Minibinder mutants against the HpaR regulator

The target was HpaR, the homoprotocatechuate degradation operon regulator from Devosiaceae.

Target sequence: MSPEEQGRASAEQESLTIQLLRTREALMQHFRPMLSARDVSETQWRVLRSLYERGEMEALELARVSAIMAPSLTRMLKVLEERGLIAIMRHPTDGRRVLISISAHGREFMLEALPEMQRIYGRLSLAIDSERMRALQKLLKEVADLAELPASDV

Starting binder sequence: DDDDNDEARRAYEEAKDIKGRLWDAVQRRRRNGEAGSAEVEFLEEAIAISDVIIMYWSLKYFFNS

Structure prediction before any mutation:
Amino acid sequence: MSPEEQGRASAEQESLTIQLLRTREALMQHFRPMLSARDVSETQWRVLRSLYERGEMEALELARVSAIMAPSLTRMLKVLEERGLIAIMRHPTDGRRVLISISAHGREFMLEALPEMQRIYGRLSLAIDSERMRALQKLLKEVADLAELPASDV
Amino acid sequence: DDDDNDEARRAYEEAKDIKGRLWDAVQRRRRNGEAGSAEVEFLEEAIAISDVIIMYWSLKYFFNS
């Protein structure tokens, strides 16, 4: 490849990564006011949503389903417990295992967000219909397929 | 509509599966000493987008029926 072709290929790769970043920012801007008004981070919201949807679970499982590193979750759980949004208990038969559940106050906190969450969905649906959202999702599935290729085959 | 809700539910579950696969791929690369690589950064942005997609379907599946 000539230097110009290498430079163009590199710029196209950087452009794709930048486009993904811009896409994330464009989508997240719709949620930022809701998060700010409730004084929660995106990661804290993911943890609360997981507990709200799935109920009580072990800390390791919560880290996995929320896609958060275990040490970061441990620190965050202390903050959420101090806010009264979750309860942390020892496993009844294995004290090394920790159980996390959403509190009654935490459930109320999530329910109070519901009207704004529905307004956000309404705005997103005007900009990105379900068909386009499925197309974006299909693209990410292809990225996952590619990322799973064995290194020895490359 | 039951058909719309079923489609949203399937899309929601698929989006979570895609995120899990992307997450596994990132963790595998980190274990192999590739933390901070261009590939890991790209995958981390894809994971962030998958979170938004999950939220979108979550709102449609759980709250808008």

All structures and binding outcomes here were computed rather than measured.

The first mutant carried Glu14Ser/Arg29Lys in the binder's first helix. All told, it was predicted to bind about as well as the starting design, which remained the reference. Ser14 preserved the hydrogen bond that glutamate had made to the target's Gln137, while Lys29 lost arginine's hydrogen bond to the backbone of the target's Ala147, apparently at little cost.

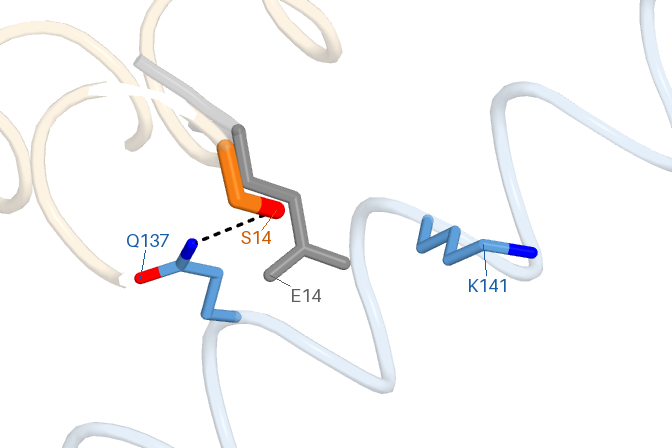
Glu14Ser beside target Gln137 and Lys141, with the old side chain in gray, the new one in orange and target residues in blue. Throughout, dashed lines are the polar contacts of just the one model drawn; only those that persist from model to model count as bonds in the text.

For Glu14Met/Arg29Lys, the predicted outcome was little change in affinity. Met14 lay against the target's Gln137 instead of hydrogen bonding to it, Lys29 again found no lasting partner, and binder Ile53 lost touch with target Leu140. Position 14 seemed to accept polar and nonpolar side chains alike.

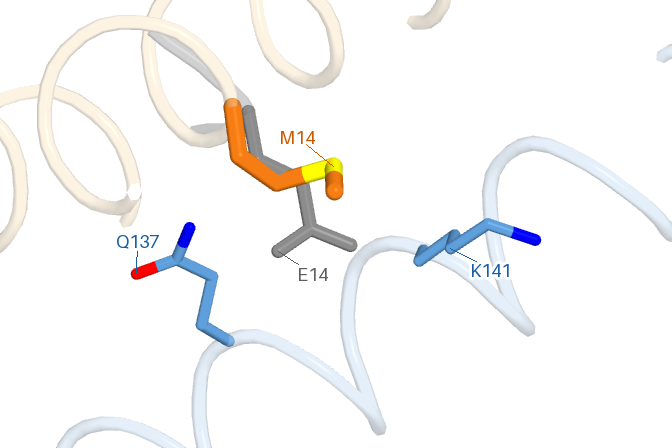
Glu14Met with target Gln137 and Lys141.

Glu45Ile/Tyr56Asn, in the second helix, was a probable wash in the prediction. Ile45 gave up a salt bridge to the target's Arg24 but made nonpolar contact with Leu20, Leu21 and Arg24. Asn56 stayed against the target's Tyr121 and Met133, without tyrosine's hydrogen bond to the Ser130 backbone. Added packing may have offset the lost polar bonds.

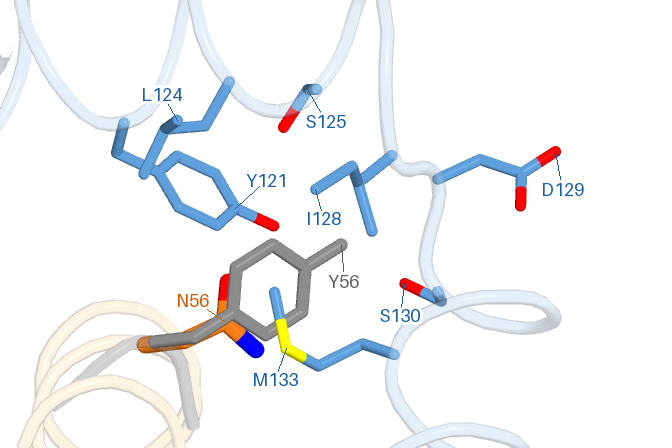
Tyr56Asn with target residues including Tyr121, Ser130 and Met133.

Carrying Arg29Glu/Val52Ala, the binder was expected to attach with roughly equal firmness. Glu29, like lysine before it, lost the bond to the target's Ala147, and the smaller Ala52 still reached the target's Leu27. Elsewhere, binder Met55 met target Trp45, while binder Leu43 left target Ala147.

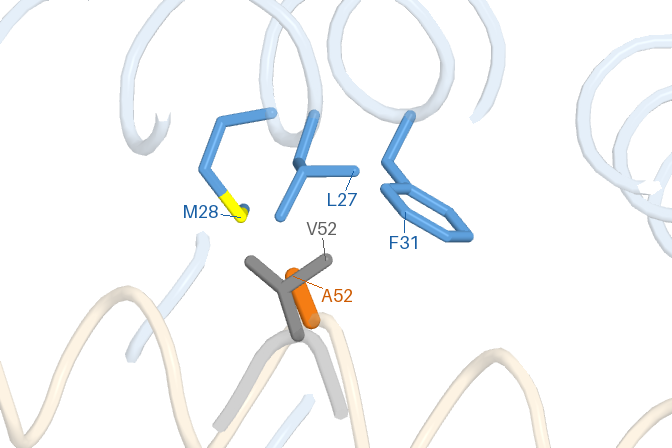
Val52Ala with target Leu27, Met28 and Phe31.

Overall, the Tyr56Phe/Ser58Gly mutant was modelled as binding much like the reference. Without a hydroxyl, Phe56 could not hydrogen bond to the target's Ser130 backbone, but its ring sat against Tyr121, Ser130 and Met133. Ser58 had only grazed the target's Arg49 and Glu53, so glycine had little contact to lose.

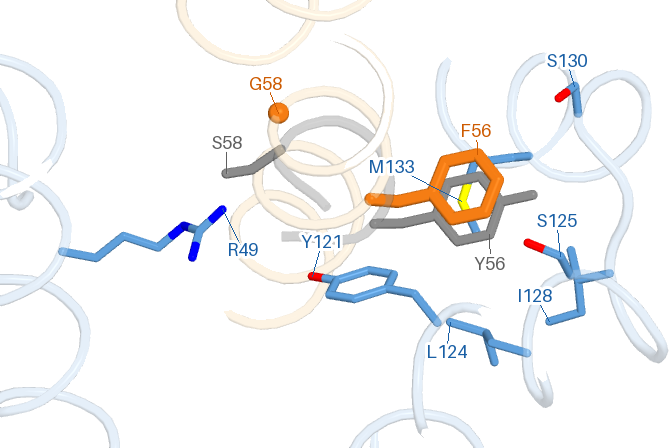
Tyr56Phe/Ser58Gly with target residues including Arg49, Tyr121, Ser130 and Met133.

For Lys16Tyr/Tyr56Phe, the prediction was a large gain of affinity, and this mutant became the reference. Lys16, in the first helix, had held a positive charge near the target's Arg54. Tyr16 instead rested against that arginine and hydrogen bonded to the target's Glu53. Phe56 lay against target Leu124, Ser130 and Met133. Binder Glu13 also gained a salt bridge to target Arg54 and binder Lys19 met target Ser66, though binder Ile49 left target Thr23. Replacing charge repulsion with aromatic packing is a plausible explanation, but neither swap was tried alone, so the gain belonged to the pair.

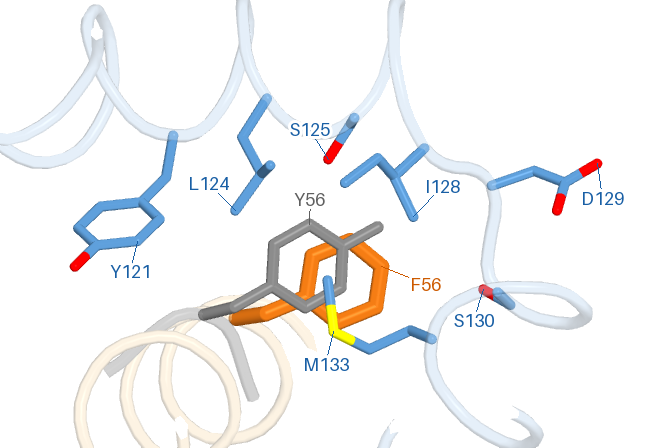
Tyr56Phe with target residues including Tyr121, Leu124, Ser130 and Met133.

Arg21Asp/Leu22Ala came out as a probable severe impairment in the prediction, and both swaps were dropped. Arg21, although close to the target's positive Lys141, had formed salt bridges with Asp145 and Glu148 and leaned on Ala144. Asp21 paired with the target's Arg64 instead. Ala22 lost leucine's hold on target Val143 and Ala144. Binder Glu14, Ile18 and Arg28 also lost contacts, and new ones, including a salt bridge from Arg28 to target Glu148, did not appear to compensate. An acid facing acidic residues and a shortened hydrophobic side chain could each have contributed.

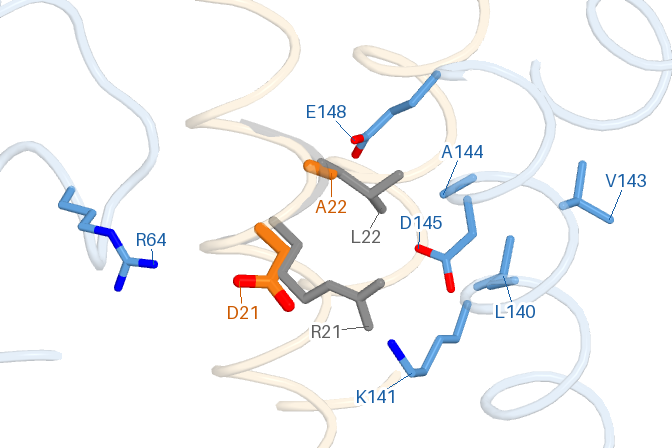
Arg21Asp/Leu22Ala with target residues including Arg64, Val143, Ala144, Asp145 and Glu148.

With Ile49Met/Phe63Tyr, the binder was expected to attach more firmly, and both swaps joined the reference. In the second helix, the longer, flexible Met49 kept isoleucine's contacts with the target's Arg24, Leu136 and Leu140 and reached Leu20 and Thr23 too. In the terminal loop, Tyr63 stayed against the target's Leu114, added contact with Tyr52 and Glu53, and hydrogen bonded to Glu53 and, through its backbone, to Gln118. Binder Phe42 also met target Leu16. Both swaps broadened the contact, so their shares could not be separated.

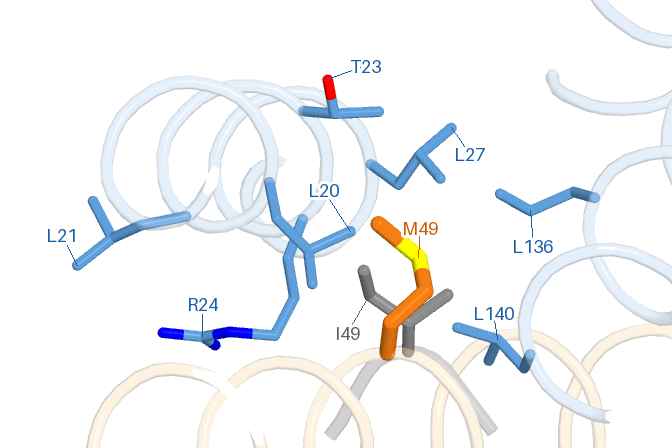
Ile49Met with target residues including Leu20, Thr23, Arg24, Leu136 and Leu140.

On balance, the Asn32Arg/Ile54Val mutant was predicted to bind no differently from this reference. Position 32 had no stable partner with either side chain, and position 54 only brushed the target's Arg49. Among the shifts elsewhere, binder Asp51 gained a salt bridge to that arginine and binder Arg28 lost its bond to target Ala147.

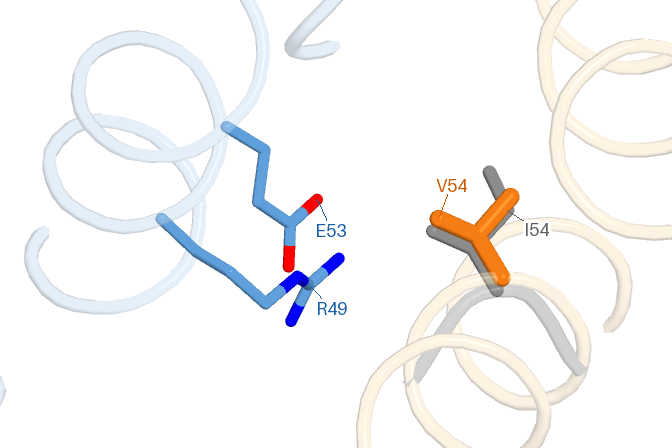
Ile54Val with target Arg49 and Glu53.

For Ala11Gln/Leu59Met, the computed affinity hardly changed. Gln11 kept the backbone hydrogen bond to the target's Gln137, added a side-chain bond to it and touched Arg134, but binder Glu14 lost its own bond to Gln137. Met59 traded the target's Phe31 for Gln118 while staying against Met117 and Tyr121. Both changes looked more like exchanges than additions.

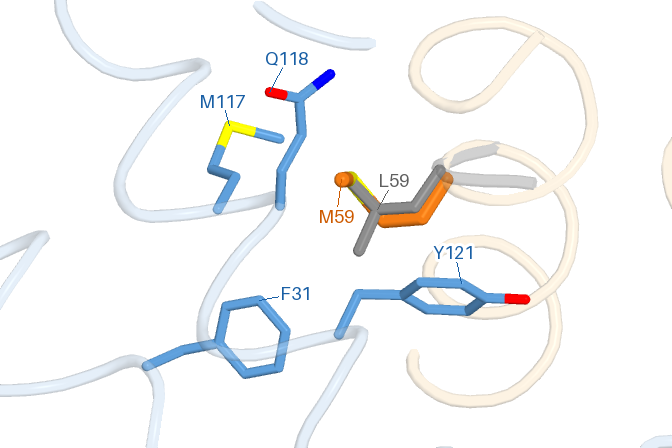
Leu59Met with target Phe31, Met117, Gln118 and Tyr121.

Leu59Met/Phe62Leu was likewise a probable wash by prediction. Met59 made the same trade, and Leu62 lay against the target's Glu53 as phenylalanine had, suggesting that this contact needed no ring. Binder Tyr16 lost a hydrogen bond to target Ser50.

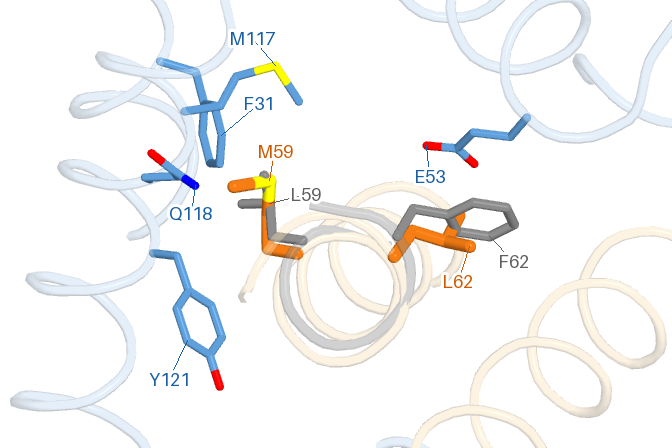
Leu59Met/Phe62Leu with target Phe31, Glu53, Met117, Gln118 and Tyr121.

Carrying Gly20Trp/Phe42Leu, the binder was modelled as attaching about as firmly as before. Gly20 had scarcely reached the target's Arg64, whereas the large Trp20 spread across Arg54, Arg64 and Val65. Leu42 kept the target's Leu16, Thr17 and Val143 but lost Leu20. A gain on one helix may have balanced a loss on the other.

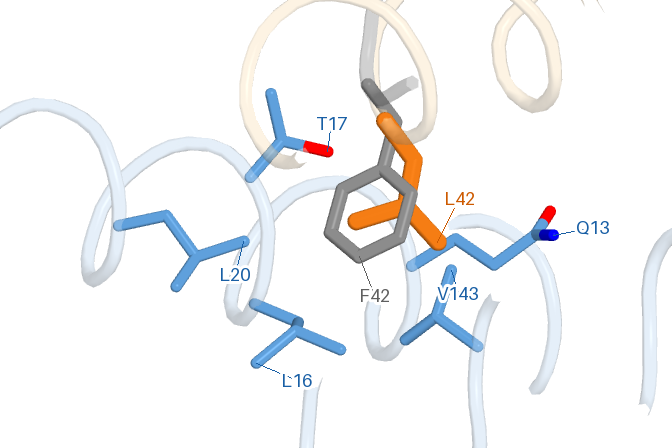
Phe42Leu with target Gln13, Leu16, Thr17, Leu20 and Val143.

Taken together, Arg30Ile/Ala48Asp left predicted binding about the same. Ile30 lost arginine's faint contact with the target's Met69. Asp48 stayed against the target's Arg24 and formed a salt bridge with Arg46, and binder Asp51 gained one with target Arg49, while binder Arg21 packed less against target Glu148. The contacts did not explain why the better charge pairing brought no benefit.

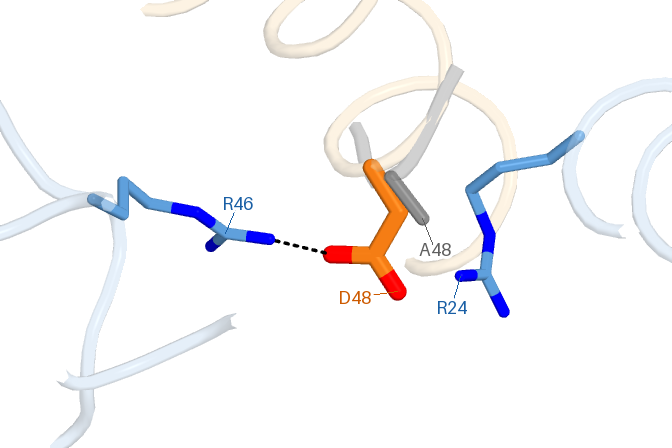
Ala48Asp with target Arg24 and Arg46.

For Met49Ile/Leu59Met, the predicted outcome was no real change in affinity. The restored Ile49 kept the target's Leu20, Leu136 and Leu140, but exchanged Thr23 and Arg24 for Leu21. Met59 behaved as before, and binder Phe42 lost target Leu16 and Thr17. Since Leu59Met had featured only in neutral mutants, methionine at position 49 was probably not essential.

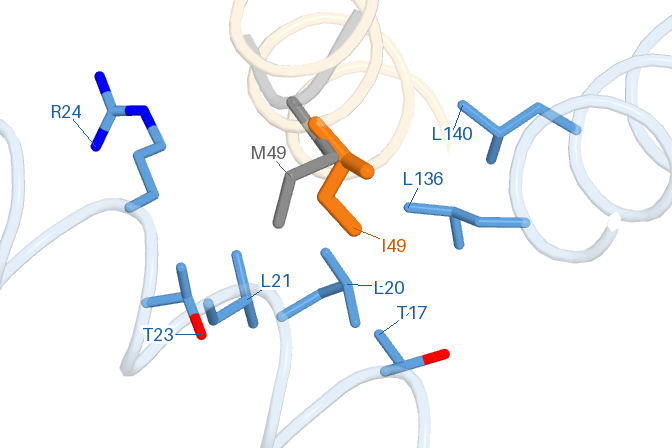
Met49Ile with target residues including Leu20, Leu21, Thr23, Arg24, Leu136 and Leu140.

Ser58Gly/Lys60Arg was computed to be a probable wash. Gly58 lost the hydrogen bond that serine now made to the target's Glu53, and binder Tyr63 also let go of that glutamate. Arg60 kept lysine's contacts with the target's Tyr121 and Ser130 and added a hydrogen bond to Tyr121. Either the bonds to Glu53 mattered little or the arginine made up for them.

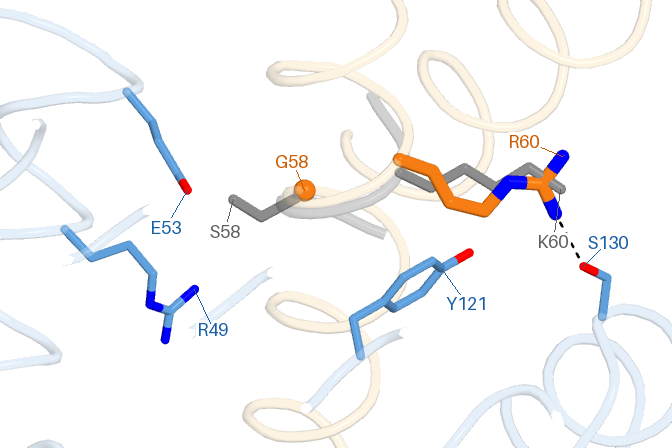
Ser58Gly/Lys60Arg with target Arg49, Glu53, Tyr121 and Ser130.

With Ile53Thr/Ile54Trp, the binder was expected to hold on with much the same firmness. The smaller, more polar Thr53 retained the target's Met133, Leu136 and Gln137 but lost Leu140. Trp54 lay against the target's Arg46 and Arg49, a setting that generally suits an aromatic ring, where isoleucine had made only glancing contact. Several other contacts shifted, and gains and losses may have cancelled.

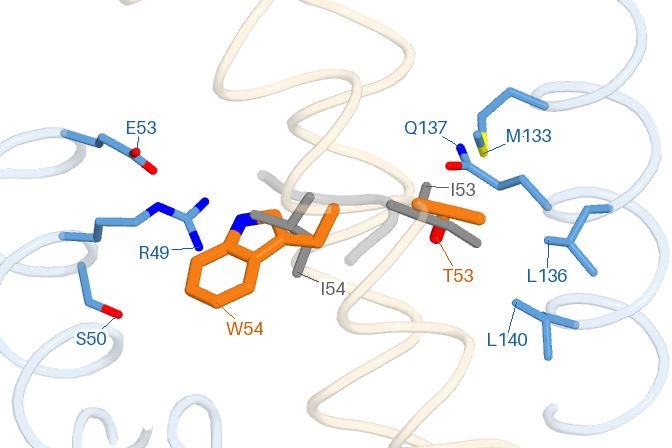
Ile53Thr/Ile54Trp with target residues including Arg49, Met133, Leu136, Gln137 and Leu140.

All told, the Glu13Phe/Glu14Asp mutant was predicted to bind about like the reference. Phe13 lost the salt bridge to the target's Arg54, and the shorter Asp14 no longer hydrogen bonded to the target's Gln137. Binder Tyr12 came against target Arg54, while binder Glu45 lost its salt bridge to target Arg24. These polar links appeared dispensable.

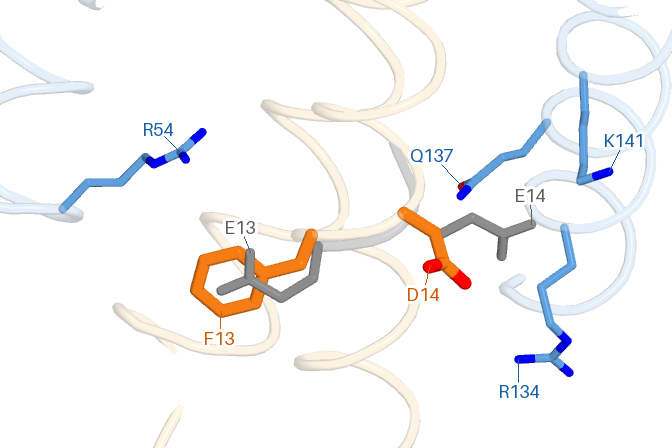
Glu13Phe/Glu14Asp with target Arg54, Arg134, Gln137 and Lys141.

The best design overall was the last reference, Lys16Tyr/Ile49Met/Tyr56Phe/Phe63Tyr. It had a confidently modelled interface and was predicted to bind far better than the starting design.

Final binder sequence: DDDDNDEARRAYEEAYDIKGRLWDAVQRRRRNGEAGSAEVEFLEEAIAMSDVIIMFWSLKYFYNS

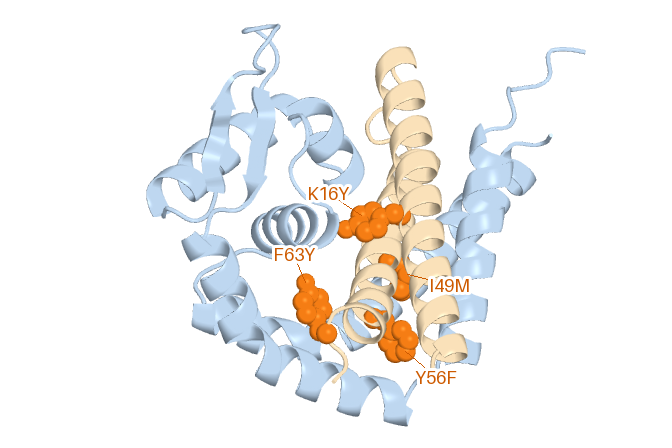
The final complex, with the target in pale blue, the binder in pale orange and the side chains that differ from the start as orange spheres.

The predictions favored a largely hydrophobic face on the binder's second helix. Binder positions 42, 49, 52 and 53 covered the target's Leu16, Leu20, Leu27, Leu136 and Leu140, while 55, 56, 57 and 59 covered its Phe31, Met117, Tyr121 and Met133. Several of these positions accepted smaller or similar side chains, and even asparagine at 56 or threonine at 53. Binder Ile18, Trp23, Asp51, Met55 and Trp57 also lay in the interface but were never swapped.

Near the target's Glu53 and Arg54, the predictions favored tyrosine at binder positions 16 and 63, offering both a ring and a hydrogen-bonding group, although these gains came in partnership with Phe56 and Met49, respectively. They also favored keeping a long positive side chain at binder position 21, facing the target's Asp145 and Glu148, and a sizeable hydrophobic one at 22, against its Val143 and Ala144. The clearest thing to avoid was making 21 acidic while shrinking 22, and lysine at 16, beside the target's Arg54, also looked unfavorable. Swaps at binder positions 11, 13, 14, 29, 30, 32, 54 and 58 made little predicted difference in the pairs tried, and an extra hydrogen bond or salt bridge was no guarantee of better predicted binding.